User: The target is the high-potential iron-sulfur protein of Thiococcus pfennigii.

Target sequence: EDLPHVDAATNPIAQSLHYIEDANASERNPVTKTELPGSEQFCHNCSFIQADSGAWRPCTLYPGYTVSEDGWCLSWAHKTA

Starting antibody Fv, numbered sequentially along each chain: VH: QVQLVQSGAEVKKPGASVKVSCKAFGYTFTSYMIHWVRQAPGQGLEWVGWILPSHDDTRYAQKFQGRVTMTRDTSISTAYMELSRLRSDDTAVYYCARVDLAQGLYFDSWGQGTMVTVSS VL: DIQMTQSPSSVSASVGDRVTIACQASQYINYLLNWYQQRPGKAPQLLIYKASTLASGVPSRFSGSGSGTDFTLTINSLQPEDFATYYCQQGIDLPLTFGGGTKLEIK

The predicted pose of the binder on its target:
């Protein structure tokens, strides 16, 4: 299934969660209560990511869309092994 | 301090519709999701769907798709769930519950529940 | 859909006892498992979220553990107010799903 990319500018959940497509290119609001520093937080290591690979992957928080693996949002939660 | 207050019990016949309200107190209504969860008598909990009140964005569990509509009125901090074409197995207590999406998908506050009885 | 299985479905215990309740997910849910307490005739209340974090105001005699698919709720030194039904709920994927519940009764 080719799901559309979430649009950070127009998607209501993305607006509420301050989603960004490239966390390396933008300064984020800090997520401070975790063992990973903010600079290491990405969608690809988030608990809500729904695939192990791909530049754009499904995410539970954005049903019907894909998120950038290098993205980030306020709900970021460390994915543990 | 946070409180969700629901409308009163309803008795309906099969084929009718019911609309349950959930009024929020003690927090900024548009900053949190409202989910709806039901519980048939003597049974467990079943997720019905969500609404994001800030943008009127909704998602429904597949089994309710086409029969449920979730809405809100931000001016009175109230969410609504309407279920149509009622049948006897829709008899349940319907709860509204609050979610801070930024923290995760768990229900940090619940309404007192609304009993909906569907009987022929 | 992710199926959540609780065991036991009921347990009889005395004030002061230690009780454990198990919850198993049909697939990996990381640590995104939540617990609720429901007293008779009342709405559920959040007890534990993200497997092990106590909700505000919850006594320290409650604890949660587990990750992946297997989770446990432990109640140390039961009090009279703890006799209720307990539900687990996975928070990783839609539809959100609950365990069948565990009814804790006074012996």
């Amino acid at each position: 299934e080719d799901l559309p990319h979430v649009d950070a500018a127009t998607n209501p959940i993305a607006q509420s969660l301050h989603y960004i497509e490239d966390a390396n290119a933008s300064e984020r609001n800090p997520v401070t209560k975790t063992e990973l520093p903010g600079s290491e937080q990405f969608c690809h290591n988030c608990s809500f990511i729904q695939a192990d690979s791909g530049a754009w992957r499904p995410c539970t928080l954005y049903p019907g869309y894909t998120v950038s693996e290098d993205g980030w949002c306020l709900s970021w939660a460390h994915k543990t092994a | 301090q946070v409180q969700l207050v629901q409308s009163g019990a309803e008795v309906k016949k099969p084929g009718a519709s019911v609309k349950v309200s959930c009024k929020a107190f003690g927090y900024t209504f548009t900053s949190y999701m409202i989910h709806w969860v039901r519980q048939a008598p003597g049974q467990g909990l079943e997720w019905v769907g969500w609404i994001l009140p800030s943008h009127d964005d909704t998602r429904y569990a597949q089994k309710f798709q086409g029969r449920v509509t979730m809405t809100r009125d931000t001016s009175i901090s109230t969410a609504y769930m309407e279920l149509s074409r009622l049948r006897s197995d829709d008899t349940a207590v319907y709860y509204c519950a609050r979610v801070d999406l930024a923290q995760g998908l768990y229900f940090d506050s619940w309404g007192q529940g609304t009993m909906v009885t569907v009987s022929s | 859909d992710i199926q959540m299985t609780q065991s036991p479905s009921s347990v009889s215990a005395s004030v002061g006892d230690r009780v454990t309740i198990a919850c198993q997910a049909s697939q990996y849910i990381n640590y995104l498992l939540n617990w609720y307490q429901q007293r008779p005739g009342k709405a559920p209340q959040l007890l534990i979220y993200k497997a092990s974090t106590l909700a505000s105001g919850v006594p320290s005699r409650f604890s949660g553990s587990g990750s992946g698919t297997d989770f446990t709720l432990t109640i140390n030194s039961l009090q009279p107010e703890d006799f209720a039904t307990y539900y687990c709920q996975q928070g990783i994927d839609l539809p959100l799903t609950f365990g069948g519940g565990t009814k804790l009764e006074i012996k």

Expert: All structures and binding outcomes here are computed predictions, with no experiment behind them.

User: What does VH Ile34Met/His55Phe with VL Ile92Lys do?

Expert: Predicted binding is about the same, so the starting design remains the incumbent. VH Phe55 keeps histidine's contact with target Pro12 and trades a hydrogen bond to target Gln15 for packing. VL Lys92 adds hydrogen bonds with target Ser47, Ile49 and Gln50, while VH residue 34 makes no lasting contact either way. The extra bonds bring no net gain in this combination.

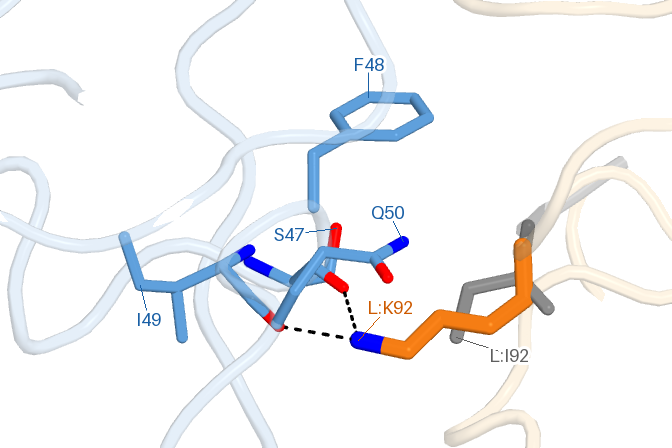
VL Ile92Lys, with the old side chain gray, the new one orange, and target Ser47, Phe48, Ile49 and Gln50 blue. Here and below, any dashes link polar atoms that lie close in one sampled model; a bond that most other predictions lack is treated as absent in the text.

User: And VL Ile92Asn alone?

Expert: It is predicted to bind more weakly and is dropped. Both residues bond to target Thr60 through their backbone, but VL Asn30 loses its bond to target Ser47. A short polar side chain may suit this spot poorly.

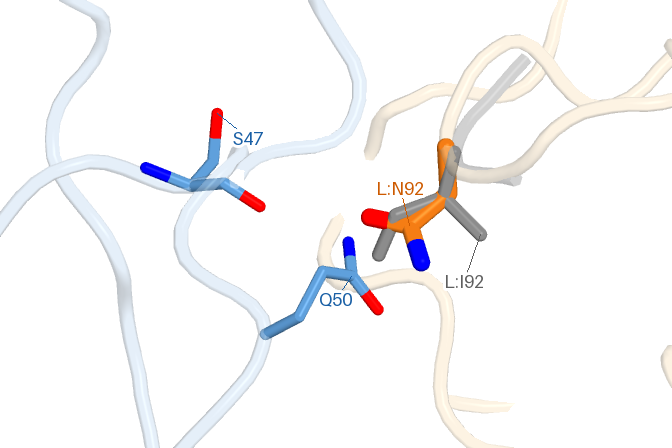
VL Ile92Asn beside target Ser47 and Gln50.

User: What about VH His55Phe/Asp57Tyr with VL Asn30Asp?

Expert: The modelled interaction gets much stronger, and this becomes the incumbent. VH Asp57 only grazes target Ile13, whereas tyrosine lies against both Pro12 and Ile13, a nonpolar patch suited to an aromatic ring. VH Phe55 rests on target Pro12 and Gln15. VL Asp30 keeps the hydrogen bonds to target Ser47 and Thr80 and adds one to the Thr80 backbone. This step cannot apportion credit among the three substitutions.

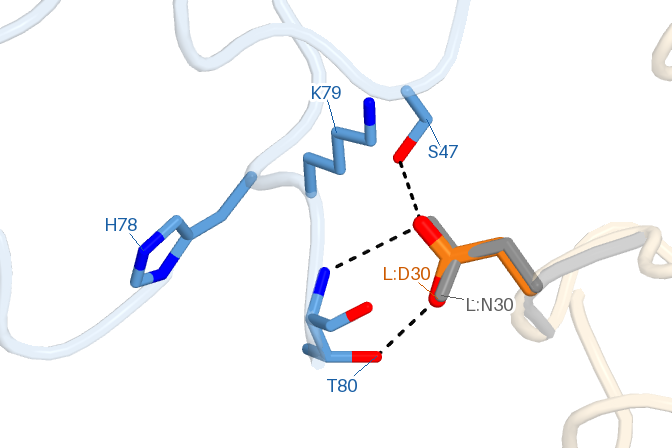
VL Asn30Asp with target Ser47, His78, Lys79 and Thr80.

User: How does VL Leu96Ile fare?

Expert: It comes out level in the prediction and is not kept. Neither isomer holds a contact with the target, and the shifts elsewhere, including new VH bonds to target Lys33, make no overall difference.

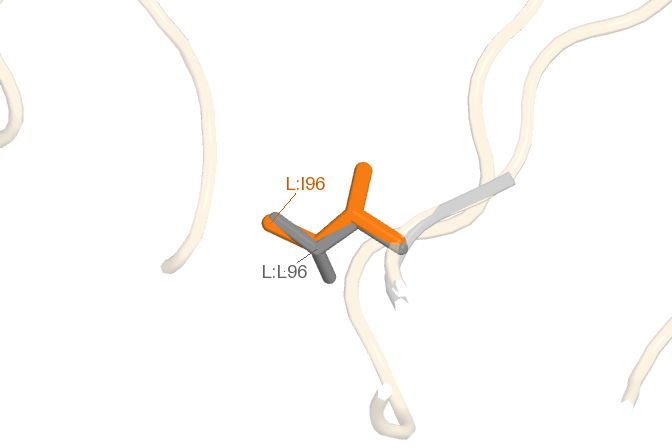
VL Leu96Ile, with no target residue near enough to draw.

User: What happens with VL Tyr31Thr?

Expert: It probably comes out behind in the prediction, so tyrosine stays. Tyrosine bonds to the backbone of target His78 and leans on target Thr80, while the shorter threonine merely brushes Thr80. That lost packing may be the cost.

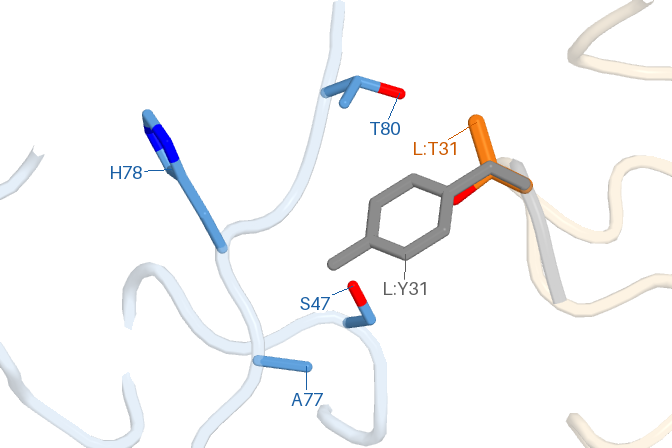
VL Tyr31Thr near target Ser47, Ala77, His78 and Thr80.

User: And VL Pro95Ile?

Expert: This is predicted to boost binding and joins the incumbent. Neither residue steadily touches the target, but neighbouring VL Leu94 gains packing on target Leu61, and VL Asp30 on target Ser47, while some VH contacts disappear. Replacing the rigid proline may let the loop settle differently.

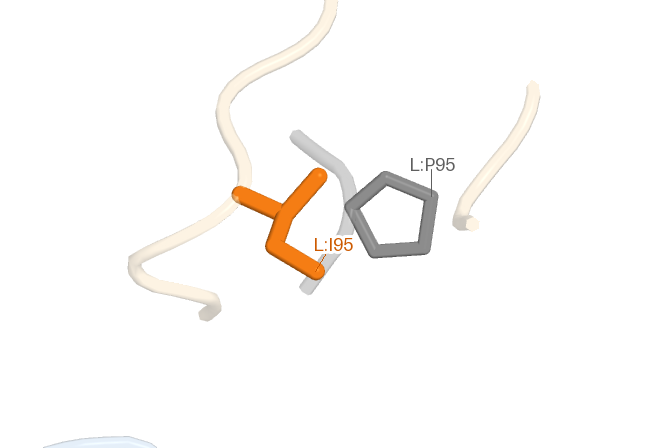
VL Pro95Ile, with no target residue within drawing range.

User: What about VH Arg59Tyr with VL Leu32Val/Ile92Ser?

Expert: The modelled interaction gets far weaker, and the incumbent stands. VH Tyr59 hardly reaches target Pro63, against which arginine packs. VL Val32 keeps target Phe48 but loses Ser47. VL Ser92 retains the backbone bond to target Thr60 but lacks the Phe48 contact that isoleucine makes in the incumbent. Thinner packing is a plausible cause, though no single substitution can be blamed.

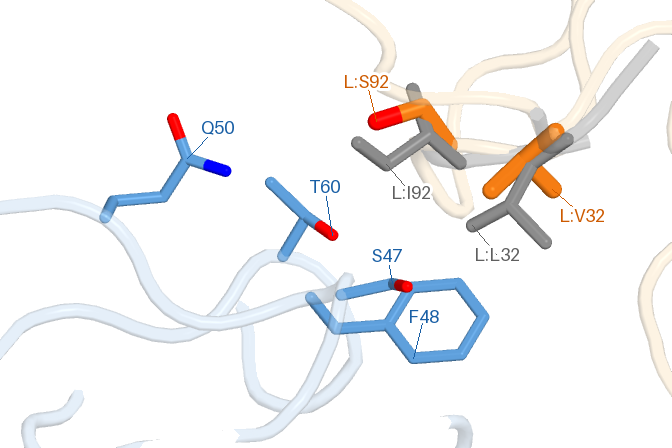
VL Leu32Val/Ile92Ser with target Ser47, Phe48, Gln50 and Thr60.

User: How does VL Ile92Leu compare?

Expert: It is predicted to bind slightly more tightly and is carried forward. Leucine preserves the contact with target Phe48 and the backbone bond to target Thr60, and also packs against Thr60. Branching farther from the backbone seems to fit a little better.

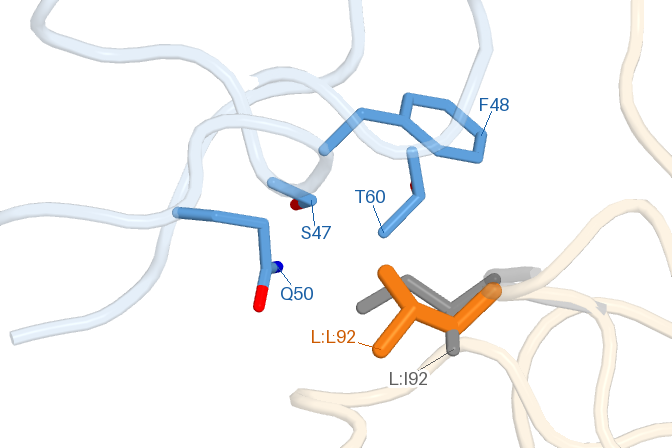
VL Ile92Leu with target Ser47, Phe48, Gln50 and Thr60.

User: What does VH Phe55Leu do?

Expert: Predicted binding hardly moves, so phenylalanine stays. Leucine covers the same target residues, Pro12 and Gln15, suggesting that a ring is not required here.

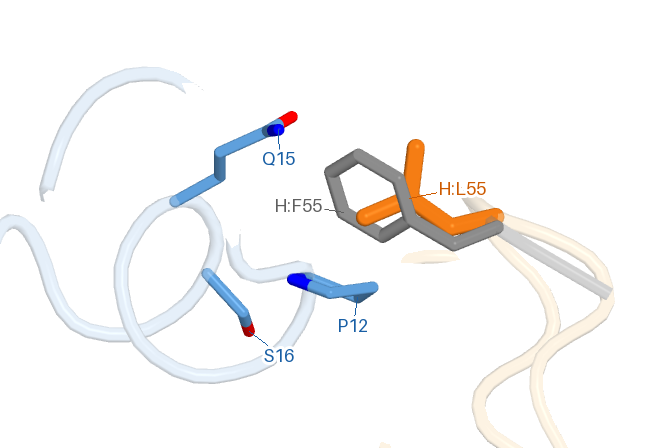
VH Phe55Leu beside target Pro12, Gln15 and Ser16.

User: And VH Phe55His, the starting residue?

Expert: The prediction is about even, and the incumbent is unchanged. Histidine also sits against target Pro12 and Gln15, adding a hydrogen bond to the latter. Phenylalanine therefore looks unnecessary for maintaining the earlier large gain.

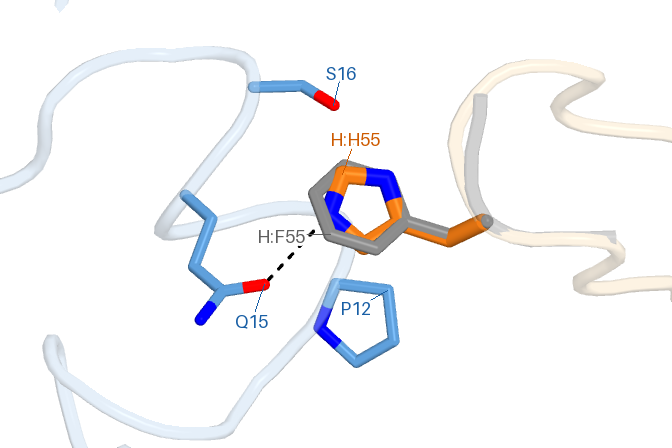
VH Phe55His beside target Pro12, Gln15 and Ser16.

User: What about VH Phe55Tyr with VL Asp30Asn/Tyr31His?

Expert: It comes out slightly behind in the prediction and is set aside. VH Tyr55 packs as phenylalanine does. VL Asn30 stays on target Ser47 but loses the bonds to Thr80, and VL His31 touches target Ala81 in place of Ser47, His78 and Thr80. A looser hold around Thr80 may explain the small combined loss.

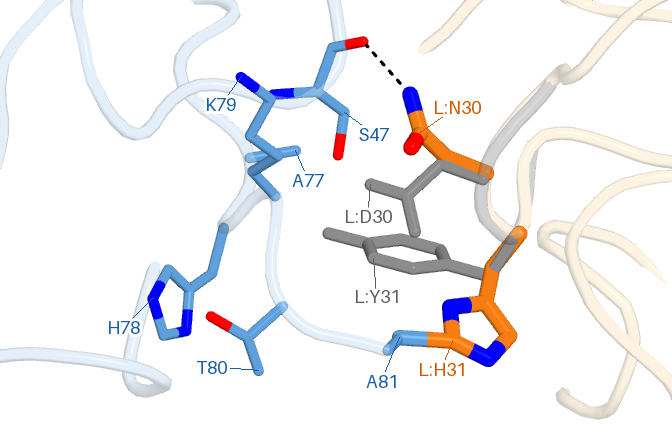
VL Asp30Asn/Tyr31His with target Ser47 and Ala77 through Ala81.

User: What does VL Asp30Asn do by itself?

Expert: The modelled interaction is about as strong, and aspartate is retained. Asparagine gives up the bonds to target Thr80 but still packs against target Ser47 and bonds to its backbone. Since VL 30 and VH 55 can each revert without clear cost, VH Asp57Tyr is a likely contributor to the large gain, though it is never tested alone.

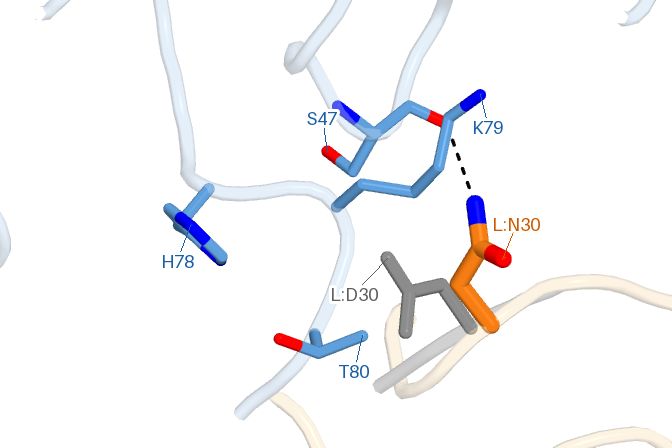
VL Asp30Asn near target Ser47, His78, Lys79 and Thr80.

User: How about VH Asp108Thr with VL Asp30Asn/Leu92Arg?

Expert: This is predicted to diminish binding and is discarded. VL Arg92 keeps the contacts with target Thr60 and bonds to the backbone of target Ile49, but no longer packs against Phe48. VL Asn30 exchanges target Ser47 and Thr80 for the Lys79 backbone, and VH residue 108 has no stable contact in either form. Losing the nonpolar fit against Phe48 may matter, but this step does not isolate it.

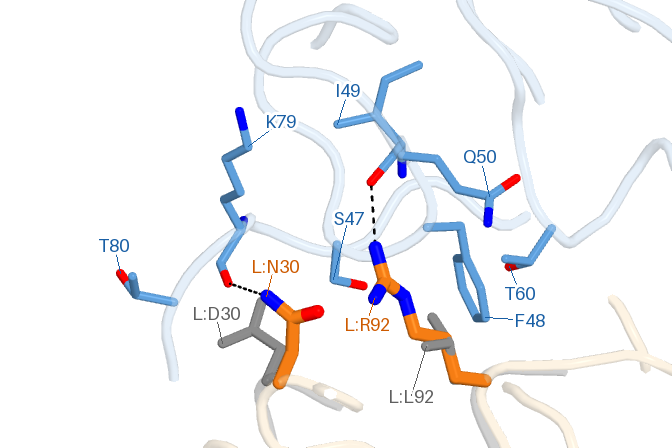
VL Asp30Asn/Leu92Arg with target Ser47 through Gln50, Thr60, Lys79 and Thr80.

User: And VL Tyr31Asn?

Expert: Predicted binding is essentially unchanged, so tyrosine stays. Asparagine loses the bonds to target Ser47 and His78 but still packs against Thr80, which also gains a bond from VL Ser67. Set beside the threonine result, this suggests that contact with Thr80 matters more than tyrosine's hydrogen bonds.

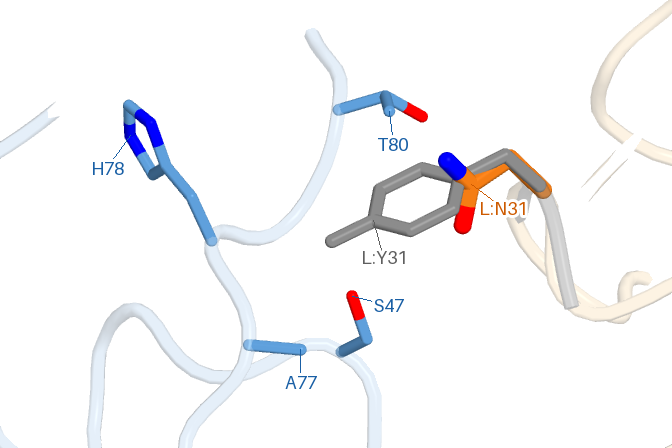
VL Tyr31Asn near target Ser47, Ala77, His78 and Thr80.

User: What happens with VH Leu52Phe?

Expert: It is predicted to bind more weakly, and leucine is kept. Leucine lies against target Pro12 and Ile13, whereas phenylalanine shifts to Ile13 and the polar Ser16. The ring may be too bulky to sit in the same place. VL Tyr31 also loses its bond to target Ser47.

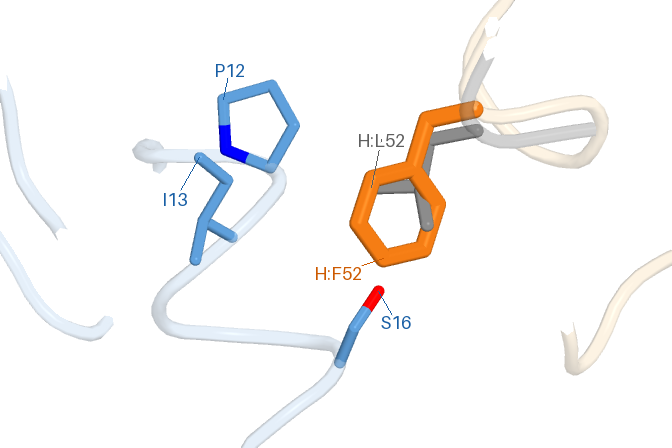
VH Leu52Phe beside target Pro12, Ile13 and Ser16.

User: And VH Arg59Ile?

Expert: The two roughly tie in the prediction, so arginine remains. Isoleucine only skims target Pro63, which suggests that arginine's packing there contributes little.

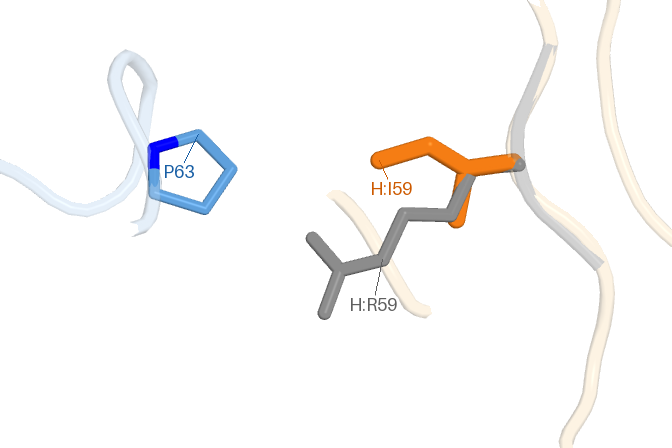
VH Arg59Ile beside target Pro63.

User: Which design is best overall, and what does this target want from a binder?

Expert: The best carries VH His55Phe/Asp57Tyr and VL Asn30Asp/Ile92Leu/Pro95Ile. It is predicted to bind far more tightly than the start, with a confidently modelled interface.

Its sequence: VH: QVQLVQSGAEVKKPGASVKVSCKAFGYTFTSYMIHWVRQAPGQGLEWVGWILPSFDYTRYAQKFQGRVTMTRDTSISTAYMELSRLRSDDTAVYYCARVDLAQGLYFDSWGQGTMVTVSS VL: DIQMTQSPSSVSASVGDRVTIACQASQYIDYLLNWYQQRPGKAPQLLIYKASTLASGVPSRFSGSGSGTDFTLTINSLQPEDFATYYCQQGLDLILTFGGGTKLEIK

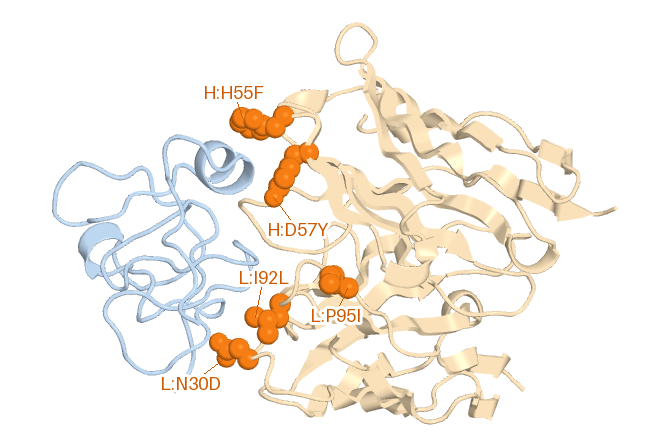
The final complex, with the target pale blue, the binder pale orange and side chains that differ from the start as orange spheres.

The predictions favor nonpolar cover over target Pro12 and Ile13, supplied by VH Leu52 and, by inference, VH Tyr57. Nearby VH 55 accepts phenylalanine, leucine or histidine.

At target Phe48 and Thr60, they favor a branched aliphatic residue at VL 92, with leucine slightly ahead of isoleucine and VL Leu32 packing alongside. Isoleucine is preferred to proline at VL 95, perhaps because it helps VL Leu94 meet target Leu61.

Around target Ser47 and Thr80, they favor a hydrogen-bonding aspartate or asparagine at VL 30, and a residue at VL 31 that packs against Thr80, such as tyrosine or asparagine.

They disfavor phenylalanine at VH 52, asparagine at VL 92 and probably threonine at VL 31. Shrinking VL 32 and 92 together, or placing arginine at VL 92, is also suspect, though that evidence comes only from combined substitutions.